# Designing a nanobody against a PucR family regulator

The target is a PucR family transcriptional regulator from Nonomuraea mesophila, possibly a single domain of it. The site spans helices from both ends of the sequence and the loop that follows them.

Target sequence: MLARSPDTTAALAATLDPLLARPELLTTLREYLRHGMSARATARALYVHPNTVPYRLRTIEQLLGRSLSDVTGLTDVLIALHHLDMDSAPAPAGPS

Starting nanobody (VHH): QVQLVESGGGLVQAGDSLRLSCAASGRTSGTVATAWFRQAPGKEREFVAAIGYIWERTYYADSVRGRFTISKDNAKNTVNLRMNSLKSEDTAIYYCAARDYGRRGYVNRPSGYNYWGQGTQVTVSS

All structures and binding effects described here are computed, and none are measured. Numbering is sequential along each chain and follows no antibody scheme. Each round makes its swaps in the binder, starting from the best design so far.

## p.Asn108Tyr + p.Gly112Ala

What do two larger side chains do in CDR3?

The pair ranks lower and is dropped. Neither the starting design nor the variant has a reliable placement on the target, so contacts cannot explain the difference.

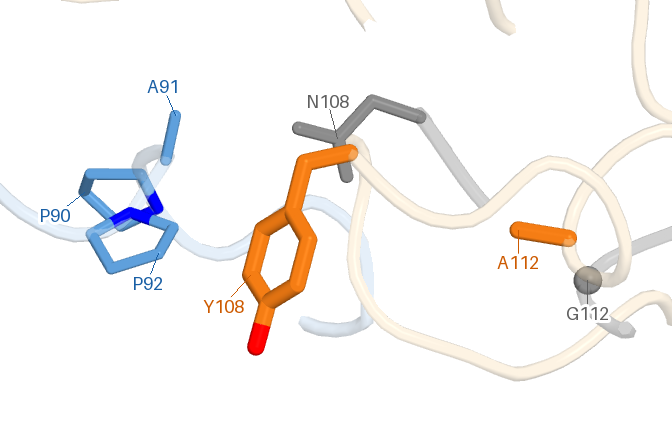
The p.Asn108Tyr + p.Gly112Ala swaps, with old side chains in gray, new ones in orange and target Pro90, Ala91 and Pro92 in blue. The close-ups each come from a single predicted structure, whose polar contacts are dashed; the text follows the consensus of the predictions, so the two can differ.

## p.Tyr101Arg

How does a positive charge fare in place of a CDR3 aromatic ring?

It is predicted to improve binding and is kept. The nanobody now settles into a defined position, where Arg101 forms a salt bridge with target Asp17 and rests against target Ala14 and Leu84. Arginine probably suits this patch because its long stem can meet nonpolar residues while its tip pairs with the acid.

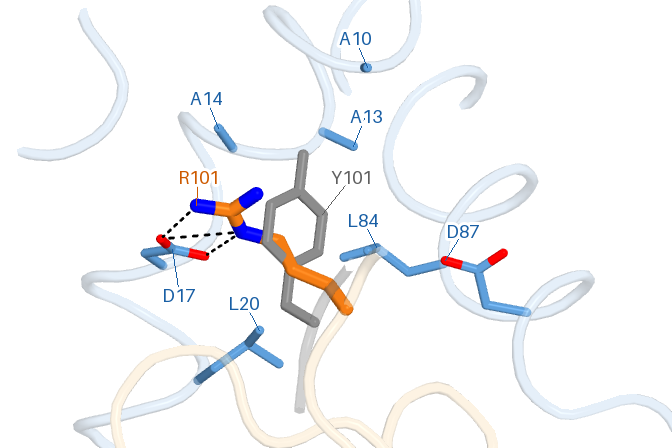
The p.Tyr101Arg swap beside target Ala14, Asp17 and Leu84.

## p.Val107Pro + p.Arg109Glu

What follows from a proline and a charge reversal in CDR3?

The pair is predicted to be tolerated, but brings no gain and is not kept. Val107 lies against target Ser88 and Pro90 and makes a backbone hydrogen bond with target Ala89. Proline, which lacks a backbone NH, only grazes target Asp87, and Glu109 loses arginine's faint touch on target Ala91. The binder shifts, and new contacts, such as its Tyr106 against target Ala89, may offset the losses.

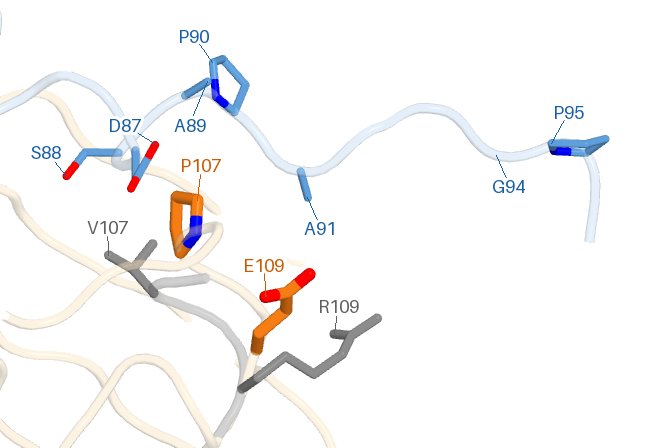
The p.Val107Pro + p.Arg109Glu swaps along target Asp87 to Ala91.

## p.Asn108Asp

Does it matter whether this CDR3 side chain is an amide or an acid?

The acid ranks higher and is carried forward. Asp108 stays against target Pro90, though here it lacks asparagine's packing and hydrogen bond with target Ala91. Elsewhere, binder Arg99 gains a salt bridge with target Asp87, so the benefit may be indirect, through how CDR3 sits.

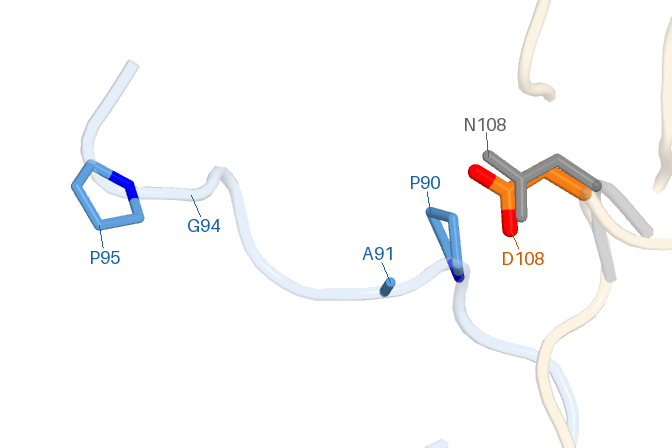
The p.Asn108Asp swap near target Pro90 and Ala91.

## p.Ser29Gln + p.Gly102Phe

What happens when CDR1 and CDR3 both gain bulk?

The result is a predicted loss, and both swaps are dropped. Gln29 rests on target Ala21, which serine only brushes. Phe102, however, loses glycine's backbone hydrogen bond to target Asp87, and binder Arg104 replaces Arg99 in the salt bridge to that acid. This rearrangement may be the cost, but neither swap is tested alone.

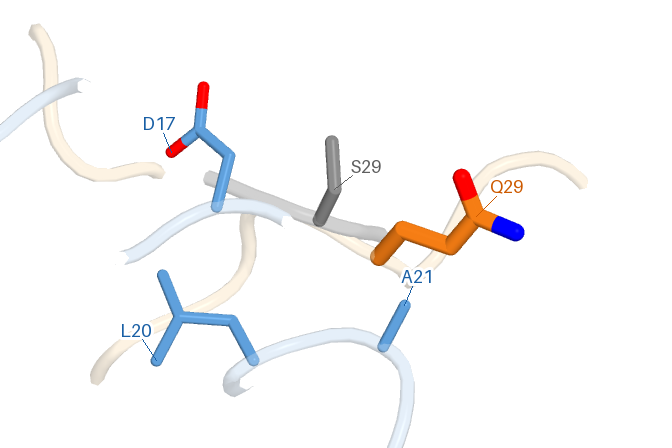
The p.Ser29Gln swap beside target Asp17, Leu20 and Ala21.

## p.Val107Leu

How much difference does one more carbon make in CDR3?

Leucine is predicted to be severely damaging, so valine stays. Valine fits against target Ser88, Ala89 and Pro90, whereas the variant has no dependable docked position. The longer side chain may not fit so close to the target loop.

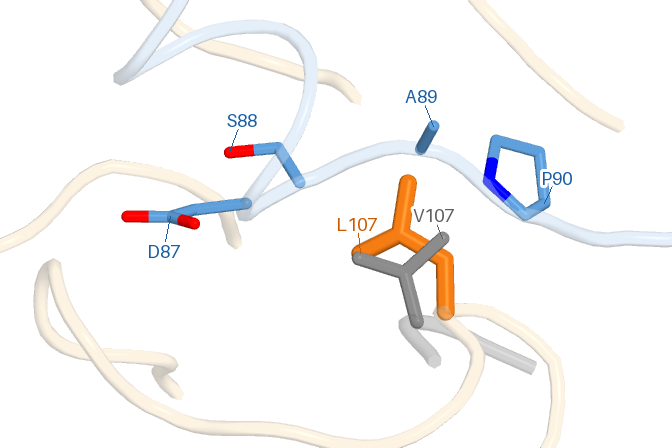
The p.Val107Leu swap near target Ser88, Ala89 and Pro90.

## p.Gly102Glu + p.Asp108Thr

What if CDR3 gains an acid at one position and gives one up at another?

The variant ranks far lower and is discarded. Gly102's backbone bond to target Asp87 and Asp108's contact with target Pro90 give way to an uncertain complex. Glutamate could repel target Asp87, but the two swaps' effects cannot be separated.

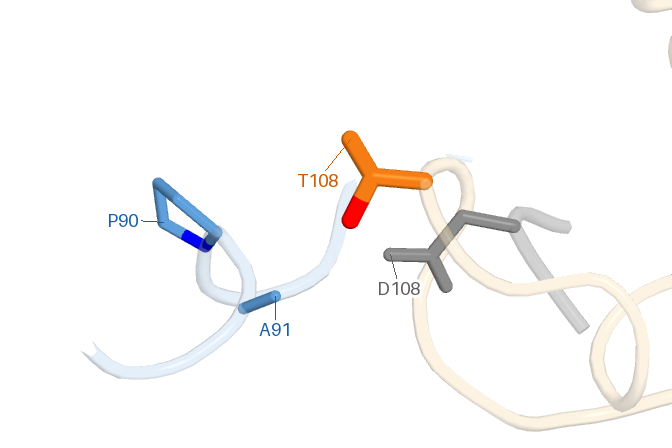
The p.Asp108Thr swap beside target Pro90 and Ala91.

## p.Arg101Tyr

With Asp108 in place, what does restoring the original tyrosine do?

It brings a large predicted loss, so arginine remains. Without the salt bridge to target Asp17, the nanobody again lacks a settled position, which supports Arg101 as an anchor.

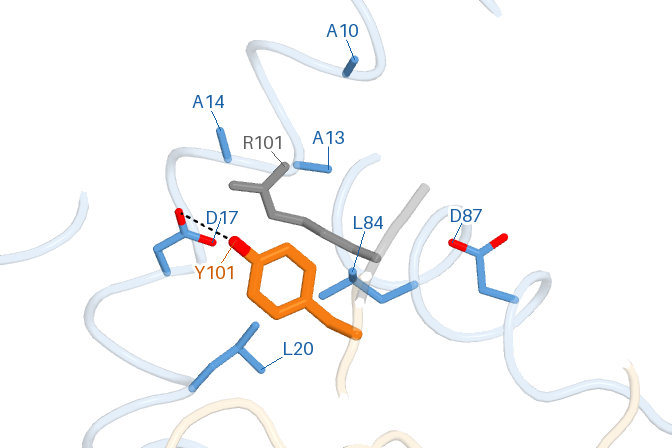
The p.Arg101Tyr swap among target Ala14, Asp17 and Leu84.

## p.Tyr106Met

Can a flexible nonpolar chain stand in for this CDR3 ring?

Methionine is predicted to impair binding and is not kept. Tyrosine spans target Pro90, Ala91 and Pro92, while methionine reaches only Pro92. The binder shifts, and its Arg99 and Gly102 lose hydrogen bonds to target Asp87. Aromatic rings often pack well against proline, which may explain the preference.

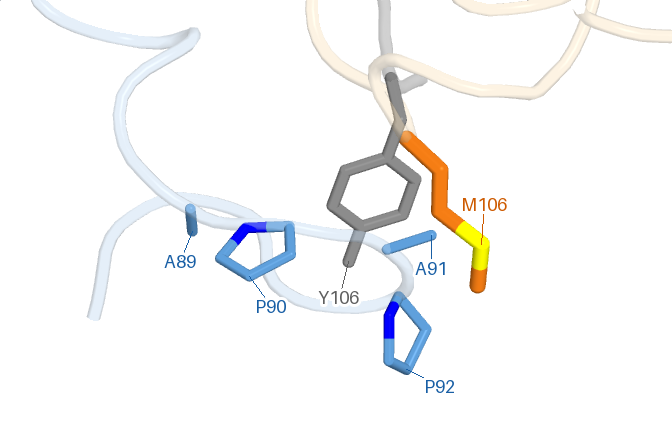
The p.Tyr106Met swap along target Pro90, Ala91 and Pro92.

## p.Val107Thr + p.Tyr113Leu

How does CDR3 respond to a new hydroxyl at one position and leucine at another?

The pair is predicted to be highly advantageous and joins the best design so far. Threonine, similar to valine in shape, trades packing along the loop for a hydrogen bond to the backbone of target Ser88. Binder Val32 and Tyr59 gain contacts with target Ser88 and Ala89, respectively. Neither residue at binder position 113 touches the target steadily, so Thr107 is the likelier contributor, though no variant isolates it.

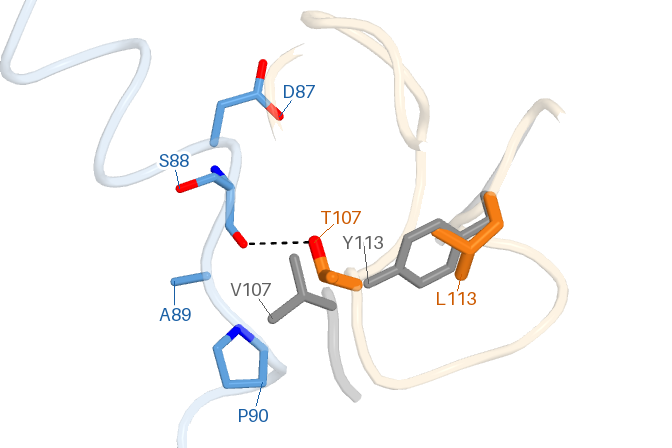
The p.Val107Thr + p.Tyr113Leu swaps with target Asp87 to Pro90.

## p.Gly52Asn + p.Asp108Leu

What comes of an amide in CDR2 and a nonpolar side chain in CDR3?

This design ranks far lower and is set aside. Before the swaps, Gly52 skims target Ser88, and Asp108 touches target Pro90 and by now hydrogen bonds to the backbone of target Ala91. Afterward, no convincing complex emerges. Crowding, the lost bond or both could be responsible.

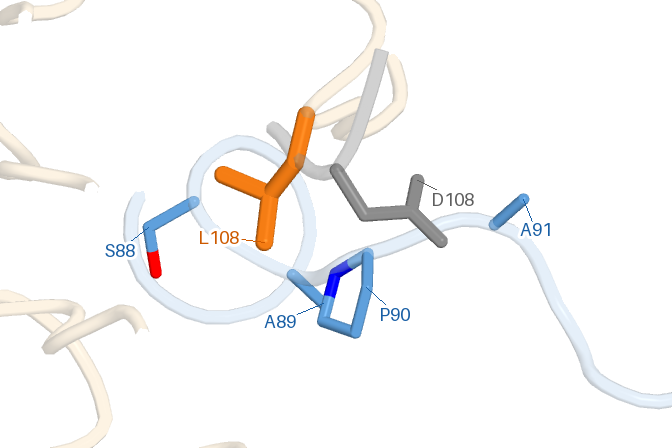
The p.Asp108Leu swap, laid onto the earlier design's pose, near target Pro90 and Ala91.

## p.Tyr59Arg

How does exchanging tyrosine for arginine play out in CDR2?

It is predicted to impair binding severely, and tyrosine stays. Tyr59 lies against target Ala89 and Pro90, while the arginine variant cannot be placed with confidence. These nonpolar residues offer no partner for a charge, a plausible reason for the loss.

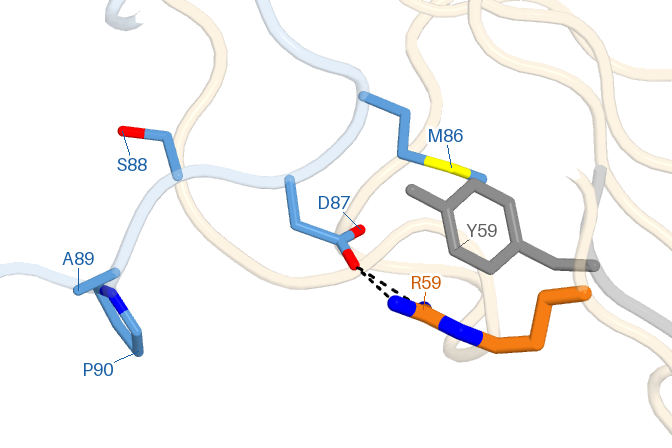
The p.Tyr59Arg swap near target Ala89 and Pro90.

## p.Val32Thr + p.Ile54Val

What do two conservative swaps in CDR1 and CDR2 bring?

They bring a predicted loss and are left behind. Val32 sits against target Leu84 and Ser88, which the more polar threonine only brushes. Val54 keeps isoleucine's backbone bond to target Arg30 and its contacts with target Leu81 and Leu84, but no longer reaches target Asp85. Looser packing at either position may account for the result.

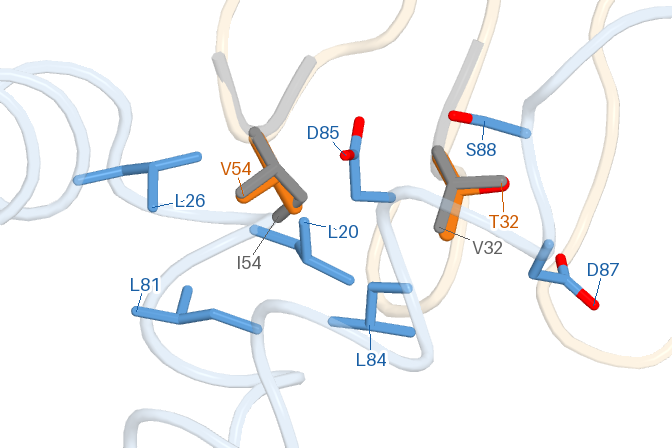
The p.Val32Thr + p.Ile54Val swaps beside target Leu81, Leu84, Asp85 and Ser88.

## p.Asp108Gly

What happens when this CDR3 side chain is removed?

The predicted loss is large, so aspartate is retained. Its contacts with target Pro90 and Ala91 give way to an ill-defined complex. This lone swap shows that the position matters, perhaps through those contacts or because glycine loosens the loop.

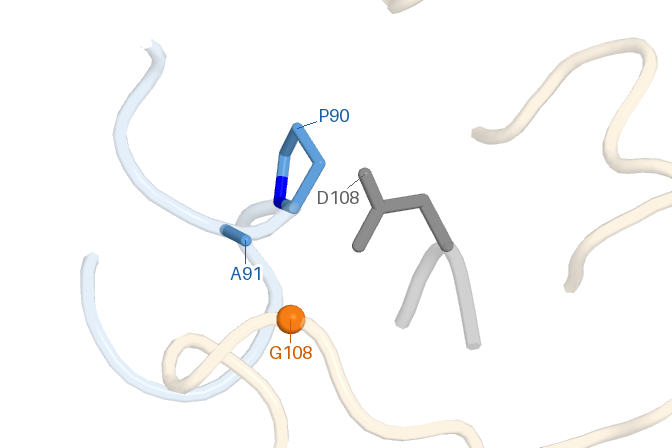
The p.Asp108Gly swap, laid onto the earlier design's pose, with target Pro90 and Ala91.

## p.Tyr59Asn

Can a small polar residue take this CDR2 position?

Asparagine ranks far lower and is dropped. It makes no lasting target contact where tyrosine covers target Ala89 and Pro90, and binder Arg57 stops packing against target Asp85. New hydrogen bonds from binder Thr107 to target Ala89 apparently do not compensate.

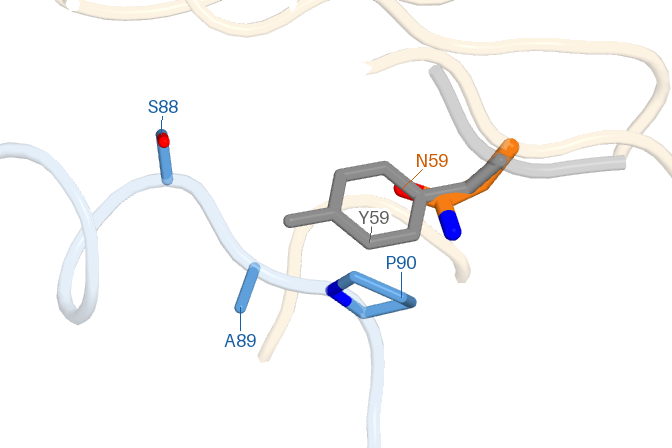
The p.Tyr59Asn swap beside target Ser88, Ala89 and Pro90.

## p.Arg109Gly

What does glycine do at the edge of the CDR3 interface?

It is predicted to be very damaging, and arginine stays. Arg109 only grazes target Ala91, so direct contacts do not explain why the variant lacks a clear binding position. Glutamate is tolerated here in an earlier paired round, which suggests that added flexibility matters more than lost charge.

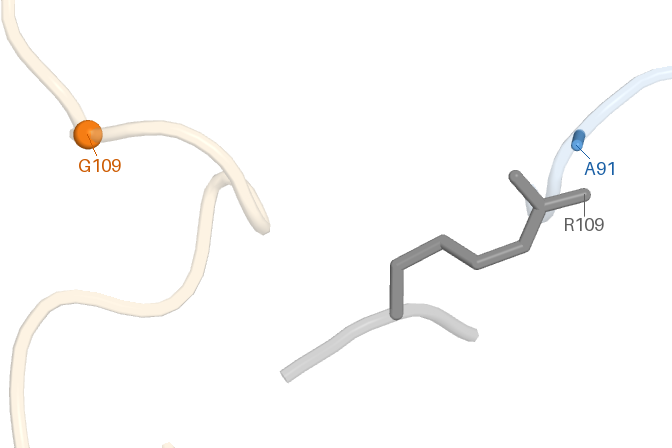
The p.Arg109Gly swap, laid onto the earlier design's pose, near target Ala91.

## p.Tyr59Ile

How does a branched nonpolar side chain compare with the CDR2 tyrosine?

Isoleucine gives a large predicted loss and is not kept. It holds target Pro90 but misses Ala89, and binder Arg57 again loses its packing with target Asp85. With charged, polar and aliphatic replacements all ranking far lower, the broad ring seems to be what fits.

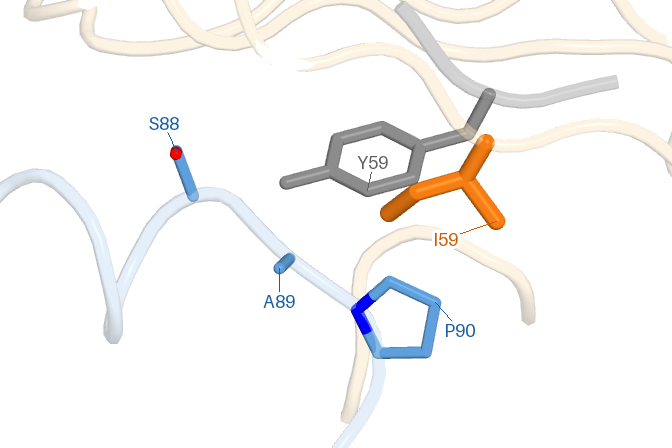
The p.Tyr59Ile swap with target Ser88, Ala89 and Pro90.

## p.Gly52Lys + p.Tyr53Phe

What if CDR2 gains a lysine and sheds a neighboring hydroxyl?

The pair ranks far lower and is discarded. Lys52 forms a salt bridge and a hydrogen bond with target Asp85, and Phe53 preserves the backbone bond to target Arg30. However, binder Ser29, Ala33 and Arg57 lose their packing with target Asp17, Ser88 and Asp85, respectively. Lysine may make its own contacts at the expense of the surrounding fit, though it is not tested alone.

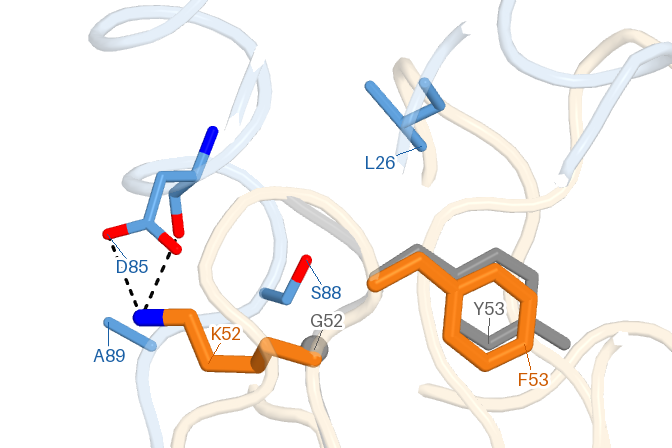
The p.Gly52Lys + p.Tyr53Phe swaps near target Leu26, Asp85 and Ser88.

## p.Gly30Glu + p.Gly52Asn

How do polar side chains fare in place of glycines in CDR1 and CDR2?

They are predicted to impair binding sharply, and both glycines stay. Gly30 lightly touches target Asp17 and Leu20, and Gly52 target Ser88, while the variant finds no reliable placement. Glutamate may repel target Asp17, or asparagine may lack room. Every replacement of Gly52 ranks far lower, but always alongside another swap.

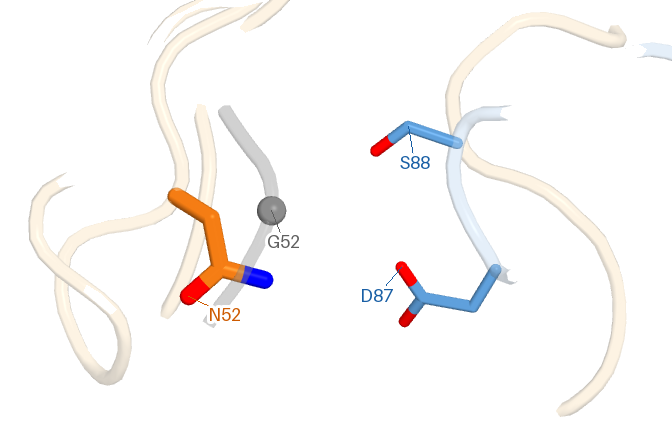
The p.Gly52Asn swap beside target Asp87 and Ser88.

## The final design and what the target wants

The best design overall carries p.Tyr101Arg + p.Val107Thr + p.Asn108Asp + p.Tyr113Leu. It ranks far higher than the start, and its interface is predicted with confidence.

Final sequence: QVQLVESGGGLVQAGDSLRLSCAASGRTSGTVATAWFRQAPGKEREFVAAIGYIWERTYYADSVRGRFTISKDNAKNTVNLRMNSLKSEDTAIYYCAARDRGRRGYTDRPSGLNYWGQGTQVTVSS

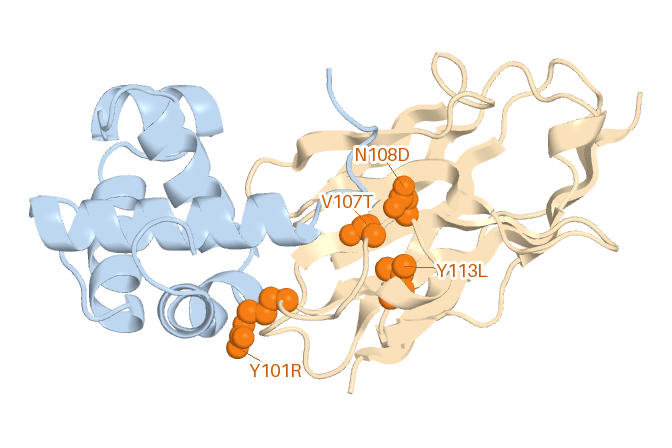
The whole final complex, with the target in pale blue, the binder in pale orange and side chains that differ from the start as orange spheres.

The predictions favor complementary charges along the target helices. Binder Arg101 pairs with target Asp17, the best supported case. Binder Arg99, Arg57 and Glu56, none of them varied, pair with target Asp87, Asp85 and Arg30, respectively. Nonpolar binder residues complete this surface: Val32 and Ile54 around target Leu84, and Trp55 against target Arg30, Leu33 and Arg34.

Along the target's proline-rich loop, the predictions favor aromatic rings at binder positions 59 and 106. They also favor compact polar residues, Thr107 and Asp108, that hydrogen bond to the target backbone.

The changes to avoid in the binder, by these predictions, are removing either ring or Arg101, placing leucine at 107, and placing glycine at 108 or 109. Enlarging Gly30, Gly52 or Gly102 also looks unfavorable, although that evidence comes only from paired swaps.